The site on NAD(P)H azoreductase poses a familiar chemical problem: hydrophobic side chains on helices and loops lie among polar and charged ones. A binder must cover the former without stranding the latter away from water. All structures and binding effects here are inferred by computation, not observed.

The target sequence: MDKYLITGATGNIGMYVVEELLSLEKHVKLAVHDVKKAKEKFTDKENIELVKFDFLDDKTFEDALEGIKGIFLVRPPELEHPNKDMLPFLEAAKEKGVEKIVFVSLLGVEKNPIVPHRKIESMIKVLGIPYVFLRPSFFMQNLNTNHREEIRDRDELYIPAGKSKTSFIDTRDIARAAAISLIDEKYRNTAITLTGKRAIDYYEIAKTMSEMLERKIEYKNPSLLKFRKERIKRGTPKEFANVMSILYLTTKLGIAKDINYDLEKIIGREPISFRQYVIDHKNYWIK

The starting minibinder, our first baseline: MDREEFVEFMSDLRELMPEDEFARMMEKYFGIEKEDFKKMTNEDLYDYFIEKAKVSLSAFFMGEF

Backbone model:
């Protein structure tokens, strides 16, 4: 009946959008690069369809868009030029009469006209496709991805954040907001900033993780330059280490701590706490 | 982080990579056009980031790298 196209279905948000839509008895079509590989994760699901998809290959667009009511859209990081890389797909979605795009944007994007996420927001608006832009804050899931190894293998949070506080959000809550936004007409043509309920520092993060993992996780708090050097030494590509360093620079400037309460209004419950996030993700940090 | 610490970090970071590479990174991830970046002192960058701090870009790279 109602079928939704999910881009980034194996990513930190998309995997949970699939779960949320299935729980609402919706049909999902998963836009994946490798259908065979994706079948290993999504076998035996009645309301799931897989389709070969690549933003850079317009021959994949027709099958992806067939029968689609709405789209959950994320930008792959490697697509640096959305006017070139993503516009053809957005044009195809407009031509097929897609009723809504829910796009995962960025907190604060409205003040920066040239970042990729702002350009994508602008293209969707100019094409006249109904939308919801979700502008989330800092993901809790960075700790079980970008920082997984240092926590699992070294019992440390090697993060150059000083005493700064960050308003963390769980990607499961973003996914619930996205699923509701796809279905509910109330949010049509709005942009919504999504934060968690509290801003916390990495001393509290270390304490909470130590309690829940039942071992001491130490917050190291290196300088930004020591952080960059150590990440490169541990095999992080230089470009990524540079980006992380500047990101944590902005955190140290105090720009990551703002809170709003729009998330809980949309999802109809309190946001997932950091403590609950750690409980639910313990297996990522077991040696 | 105060202004002096920021300026020192940016000065050190500029010495660790070619200017064209740094300018490309600033444009790609932080929205500063290459030609504008090339004209900016580290003090100008501090003011730019503080102005943008009212509307945070900190989630820019989270979760979908």
């Amino acid at each position: 009946m109602d079928k939704y196209l999910i881009t980034g279905a194996t990513g930190n948000i998309g995997m949970y959008v699939v779960e949320e839509l299935l729980s609402l008895e919706k049909h999902v079509k998963l836009a994946v690069h490798d259908v065979k590989k994706a079948k290993e994760k999504f076998t035996d699901k009645e309301n799931i369809e897989l389709v070969k998809f690549d933003f850079l290959d317009d021959k994949t667009f027709e099958d992806a868009l067939e029968g689609i009511k709405g789209i959950f859209l994320v930008r792959p990081p490697e697509l640096e030029h959305p006017n070139k890389d993503m516009l053809p797909f957005l044009e195809a979605a407009k031509e097929k009469g897609v009723e809504k795009i829910v796009f995962v944007s960025l907190l604060g994007v409205e003040k920066n006209p040239i970042v990729p996420h702002r350009k994508i927001e602008s293209m969707i608006k100019v094409l006249g496709i109904p939308y919801v832009f979700l502008r989330p804050s800092f993901f809790m899931q960075n700790l079980n991805t970008n920082h997984r190894e240092e926590i699992r293998d070294r019992d440390e949070l090697y993060i150059p954040a000083g005493k700064s506080k960050t308003s963390f959000i769980d990607t499961r809550d973003i996914a619930r907001a996205a699923a509701i936004s796809l279905i509910d007409e109330k949010y049509r043509n709005t942009a919504i900033t999504l934060t968690g309920k509290r801003a916390i520092d990495y001393y509290e993060i270390a304490k909470t993780m130590s309690e829940m993992l039942e071992r001491k996780i130490e917050y190291k708090n290196p300088s930004l330059l020591k952080f960059r050097k150590e990440r490169i030494k541990r095999g992080t590509p230089k470009e990524f280490a540079n980006v992380m360093s500047i990101l944590y620079l902005t955190t140290k400037l105090g720009i990551a701590k703002d809170i709003n309460y729009d998330l809980e209004k949309i999802i109809g419950r309190e946001p997932i706490s950091f403590r609950q996030y750690v409980i639910d993700h313990k297996n990522y940090w077991i040696k | 982080m105060d202004r002096e610490e920021f300026v020192e970090f940016m000065s050190d970071l500029r010495e660790l990579m070619p200017e064209d590479e740094f300018a490309r990174m600033m444009e790609k991830y932080f929205g500063i056009e290459k030609e504008d970046f090339k004209k900016m002192t580290n003090e100008d960058l501090y003011d730019y980031f503080i102005e943008k701090a009212k509307v945070s870009l900190s989630a820019f790279f989270m979760g979908e790298f």

Every edit is on the binder. Residues numbered up to 65 below are the binder's, and higher numbers are the target's.

Problem: Is M25W+F49Y+V55D+F60M an upgrade?

Solution: No, it is predicted to be a large downgrade, and the baseline stays. Originally, Met25 in helix 2 rests on Asn242, Val243 and Ile246. In helix 4, Phe49 covers Ile246, Thr250 and Leu253, Val55 meets Gly108, and Phe60 has no lasting partner. The variant cannot be placed reliably. Burying Asp55's charge might be costly, but no edit can be singled out.

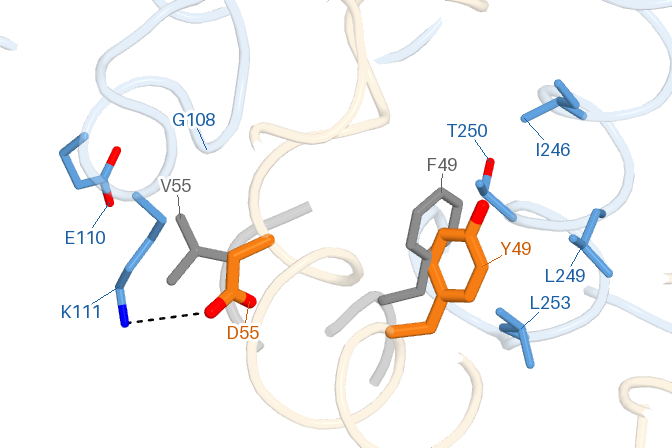
F49Y+V55D near target Gly108, Ile246, Thr250 and Leu253, with old side chains gray, new ones orange and target residues blue. Each close-up shows one of several predicted models, with close polar atoms joined by dashes; the text follows the consensus of the predictions, so the two can differ.

Problem: Does binding get worse or better with F61Y+M62Y?

Solution: Most likely neither, so the baseline stands. In helix 4, position 61 goes from no stable contact to grazing Asn142 and Leu247. Position 62 trades Phe139 and Asn142 for Asn146 and Phe240. Meanwhile, Phe65 leaves Phe240 and Phe30 loses its backbone hydrogen bond to Asn112, so gains and losses may cancel.

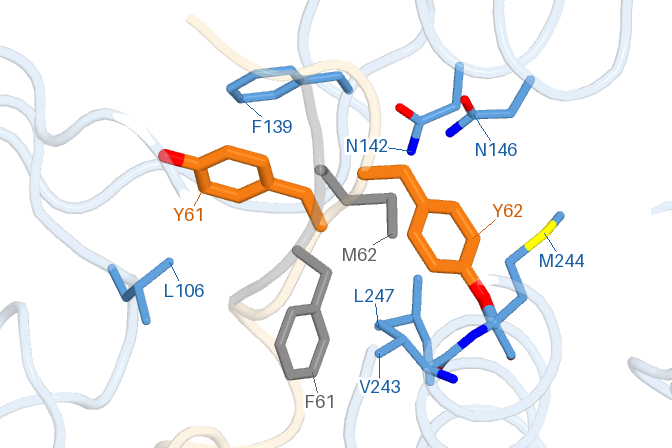
F61Y+M62Y with target Phe139, Asn142, Asn146 and Leu247.

Problem: Does F9K+F30Y+A53F+F60R improve complementarity at the interface?

Solution: No, predicted binding worsens, and the edits are dropped. In helix 1, Lys9 keeps the phenylalanine's contacts with Leu224 and Leu249 but loses Leu225. Tyr30 in helix 2 stays on Ile246 and replaces the Asn112 bond with hydrogen bonds to the backbone of Val243 and Leu247. Phe53 only brushes the target, Arg60 finds no partner, and the binder shifts. Placing a charge among leucines may contribute to the decline.

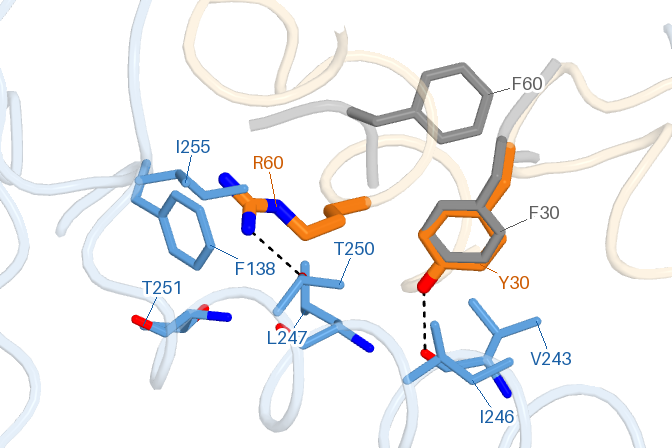
F30Y+F60R with target Val243, Ile246 and Leu247.

Problem: Is M10E+F22I+E33Q+E64H an upgrade?

Solution: No, the prediction is a downgrade, and the baseline holds. Met10 and Phe22, both helical, only skim Leu249 and Ile246, respectively, as loop residues Glu33 and Glu64 skim Ile114 and Pro77. The variant has no dependable placement, which such light contacts do not explain.

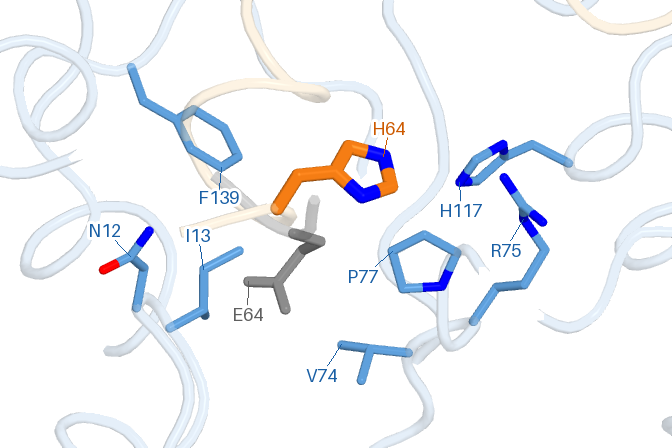
E64H, overlaid on the baseline's pose, near target Arg75, Pro77 and His117.

Problem: Does binding get worse or better with F30Y+G31F?

Solution: Much better, most likely, and this becomes the baseline. Gly31, in the loop after helix 2, hardly reaches the target, whereas Phe31 lies against Ile114, Val115 and Pro116. A ring covering this hydrophobic patch is a plausible source of the gain. Tyr30 gives up the Asn112 bond but hydrogen-bonds to Thr250 and the backbone of Ile246 and Leu247. The binder also shifts, bringing Lys54 onto Leu107 and exchanging the Lys28–Glu80 salt bridge for Arg24–Glu239. This step cannot divide the credit.

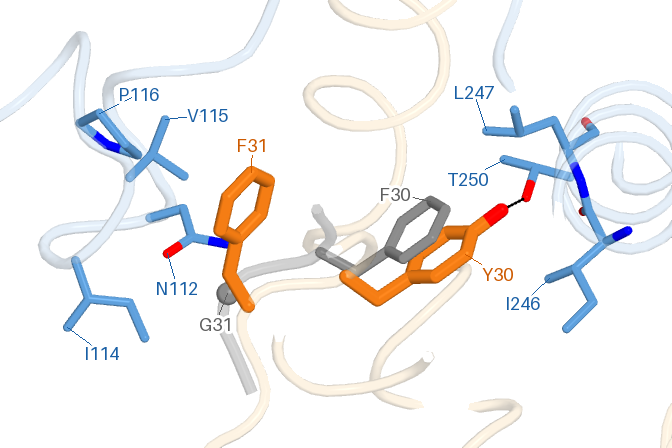
F30Y+G31F with target Ile114, Val115, Pro116, Ile246, Leu247 and Thr250.

Problem: Does V55Q+F61Y improve the fit to the target?

Solution: No, modelled binding worsens greatly, so the baseline is kept. Val55 now nestles against Leu106, Gly108 and Val109, and Phe61 against Phe138, Phe139, Asn142 and Phe168. Both replacements make only glancing contact, and the Tyr30–Thr250 and Tyr48–Asn112 hydrogen bonds disappear. Glutamine may be too long and polar for the valine's niche.

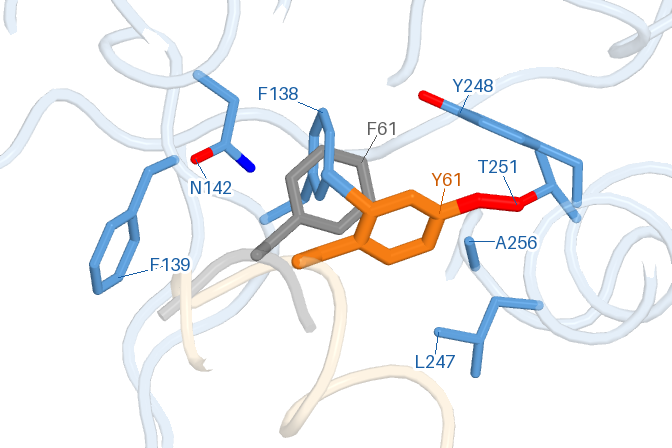
F61Y with target Phe138, Phe139, Asn142 and Leu247.

Problem: Is Y30F+F61Y an upgrade?

Solution: Yes, a predicted upgrade, and the new baseline. Phe30 surrenders the tyrosine's hydrogen bonds but sits against Val243, Ile246 and Leu247. Tyr61 loses Phe168, keeps Phe138, Phe139 and Asn142, and hydrogen-bonds to Tyr202. F61Y has now appeared in neutral, losing and winning steps, so its hydroxyl seems useful only when the ring is well seated. With position 30 restored, the baseline differs from the start by just G31F+F61Y.

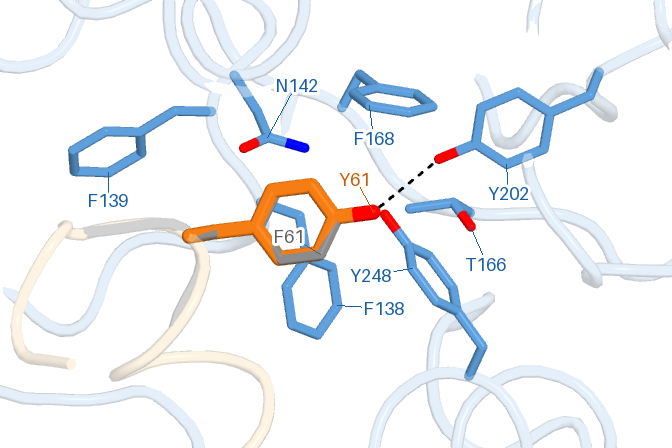
F61Y with target Phe138, Phe139, Asn142 and Tyr202.

Problem: Does binding get worse or better with F30Y+E33M?

Solution: Much worse, most likely, and neither edit is kept. In the baseline, Phe30 covers Val243, Ile246 and Leu247, while Glu33 leans on Ile114. No trustworthy arrangement emerges for the variant. Tyr30 served in an earlier baseline, so the cause could be Met33 or the changed context.

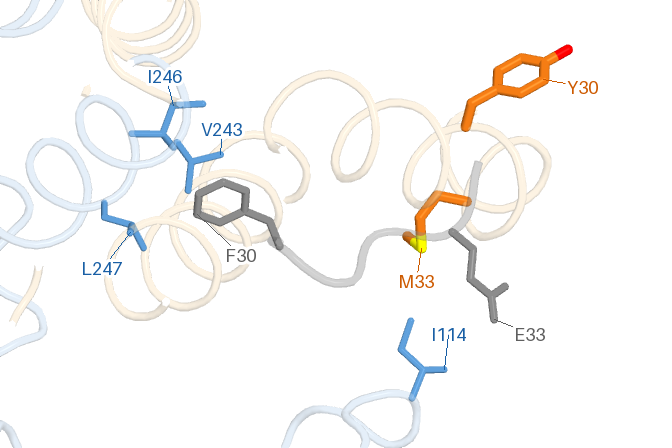
F30Y+E33M, overlaid on the baseline's pose, with target Ile114, Val243, Ile246 and Leu247.

Problem: Does D12V+F60Y improve complementarity?

Solution: No, predicted binding is essentially unchanged, and the baseline remains. In helix 1, Val12 touches Leu225 just as aspartate does. Tyr60 retains the phenylalanine's contacts with Phe240, Met244 and Leu247 and adds a hydrogen bond to Tyr248. That bond may merely repay the cost of taking a hydroxyl out of water.

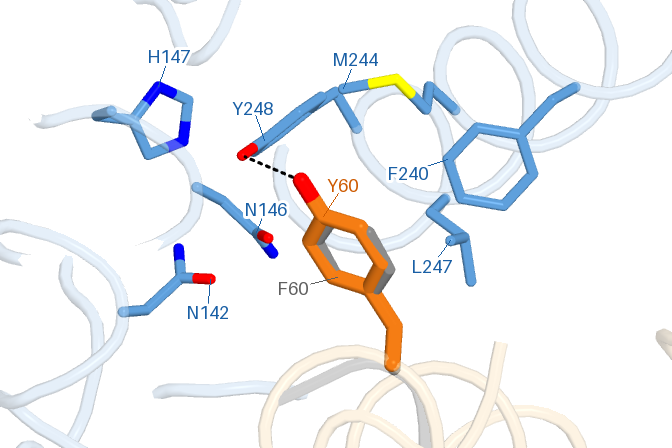
F60Y with target Phe240, Met244, Leu247 and Tyr248.

Problem: Is F9L+F49A an upgrade?

Solution: No, more of a sidegrade by prediction, so it is set aside. Leu9 holds Leu224 and Leu249 but loses Leu225, and position 49 moves from Ile246 to Thr250. Elsewhere, Phe22 takes up Ile246 and Ala53 reaches Thr250, perhaps compensating for the two missing rings.

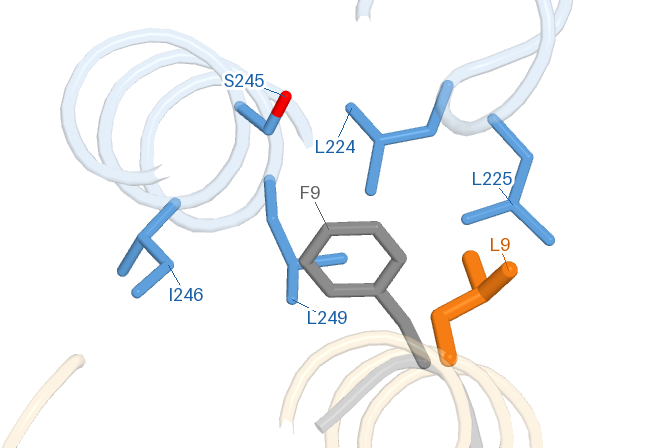
F9L with target Leu224, Leu225 and Leu249.

Problem: Does binding get worse or better with D12S+E21D+Y29R+F60Y?

Solution: Most likely neither, and the baseline carries on. Ser12 still meets Leu225. In helix 2, Asp21 loses a faint contact with Asn242, while Arg29 keeps Val243 but lacks the tyrosine's hydrogen bond to Glu239. Tyr60 preserves its hydrophobic contacts and this time hydrogen-bonds to Asn146, again without a net gain for the design.

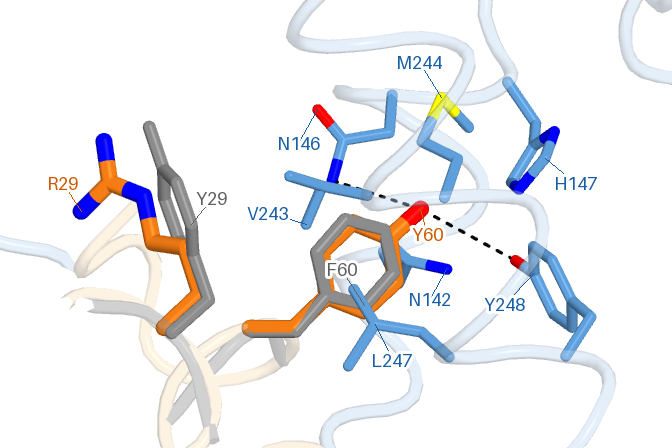
Y29R+F60Y with target Asn146, Val243, Met244 and Leu247.

Problem: Does F30L+E64M improve the fit at the interface?

Solution: No, computed binding worsens, and the baseline is retained. Leu30 keeps Ile246 but falls short of Val243 and Leu247. Met64, near the binder's C-terminus, lies against Pro77 and His117 but cannot reproduce glutamate's salt bridge with Arg75 or hydrogen bond to His117. Either loss could matter.

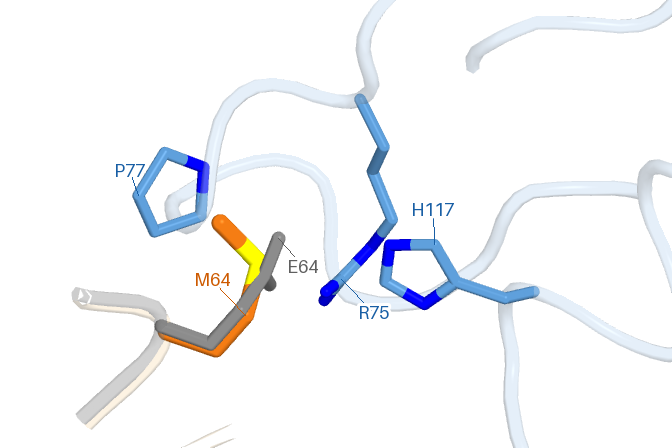
E64M with target Arg75, Pro77 and His117.

Problem: Is D2K+M17V+I50M+K52N an upgrade?

Solution: Yes, it is a predicted upgrade and becomes the baseline. Where Asp2 has no regular partner, Lys2 in helix 1 rests on Leu253 and hydrogen-bonds to its backbone. In helix 4, the flexible Met50 extends isoleucine's contact with Leu253 to Ile255, while Asn52 stays peripheral, like the lysine. Loop residue Val17 largely withdraws from Asn242. Met1 loses its hold on Leu249 and Lys252, but Glu5 gains a salt bridge with Lys252 and Phe31 a backbone hydrogen bond to Asn112. Better coverage around Leu253 may explain the gain, though no edit is isolated.

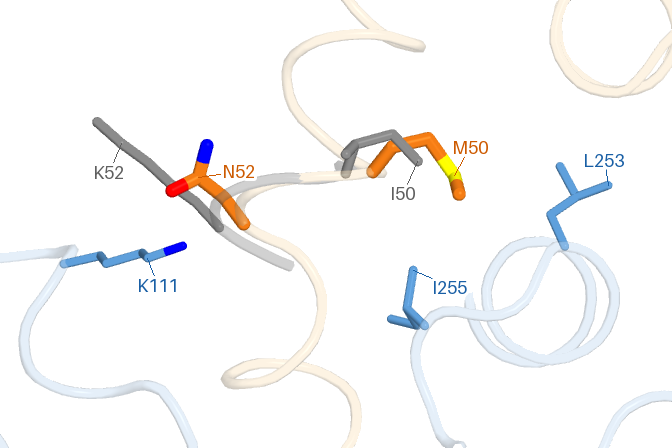
I50M+K52N with target Lys111, Leu253 and Ile255.

Problem: Does binding get worse or better with M62Q+E64L?

Solution: Most likely neither, leaving the baseline in place. Gln62 keeps methionine's contacts with Leu106 and Phe139, loses Val104, and hydrogen-bonds to the Ser105 backbone. Leu64 exchanges Arg75 and His117 for Pro77. The Arg75 salt bridge therefore appears dispensable here, which casts some suspicion back on Leu30 in the F30L+E64M step.

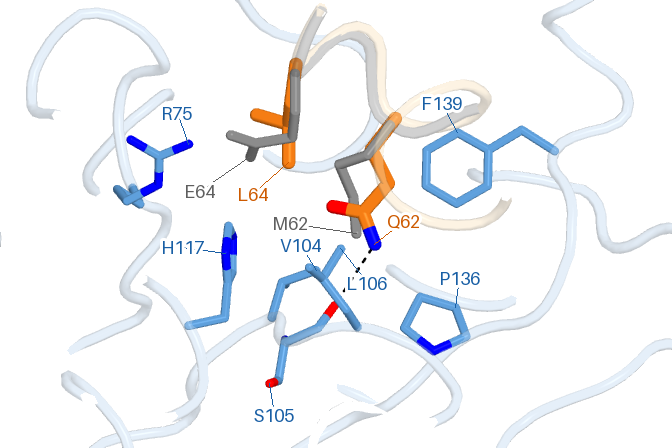
M62Q+E64L with target Arg75, Ser105, Leu106, His117 and Phe139.

Problem: Does L16F+S58R improve complementarity?

Solution: No, predicted binding worsens sharply, and both edits are discarded. In helix 1, Phe16 lies on Arg228 as leucine does. Ser58 in helix 4 tucks against Leu106 and Leu107 and hydrogen-bonds to the Leu107 backbone. Arg58 reaches Phe138 but forfeits Leu106 and that bond. Lys2 and Phe31 also lose their hydrogen bonds, suggesting that a bulky charge in this snug spot disturbs the wider interface.

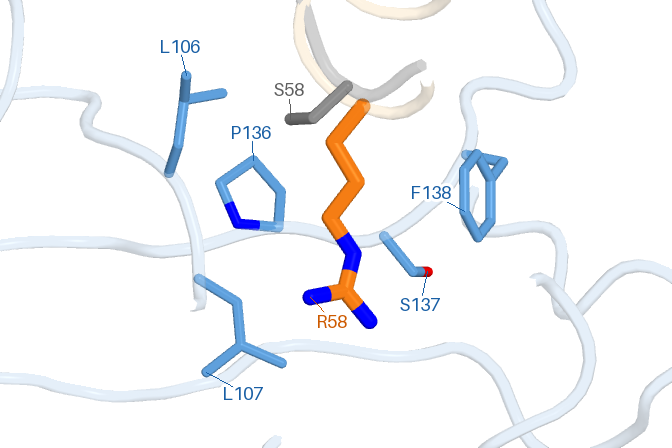
S58R with target Leu106, Leu107 and Phe138.

The best design overall carries D2K+M17V+G31F+I50M+K52N+F61Y. It is predicted to bind far better than the start, with a confidently modelled interface.

Its sequence: MKREEFVEFMSDLRELVPEDEFARMMEKYFFIEKEDFKKMTNEDLYDYFMENAKVSLSAFYMGEF

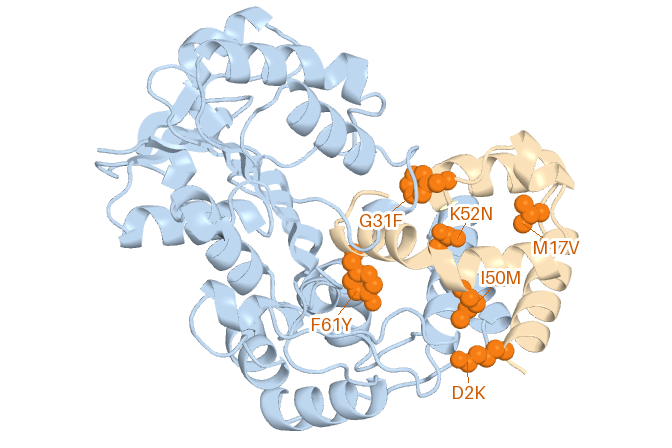
The whole final complex, with the target pale blue, the binder pale orange and side chains that differ from the start as orange spheres.

What does this target want? The predictions favor broad hydrophobic coverage, with hydrogen bonds where the shape already fits. Aromatic rings suit binder position 31 over Ile114, Val115 and Pro116, position 30 over Val243, Ile246 and Leu247, and position 61 beside Phe138 and Phe139, where tyrosine can reach Tyr202. They also favor compact residues against the target's Leu106–Val109 stretch: nonpolar valine at 55 and hydrogen-bonding serine at 58. Lys2 and Met50 cover Leu253, while a hydrophobic residue at 9 suits Leu224 and Leu249.

Positions 12, 49, 60 and 62 appear more forgiving, and extra hydrogen bonds at 60 or 62 bring no predicted net gain. The predictions argue against polar or charged residues at 55, a bulky charge at 58 and, more tentatively, a charge at 9 or a smaller side chain at 30. Each of these preferences comes from edits made in combination and remains an inference.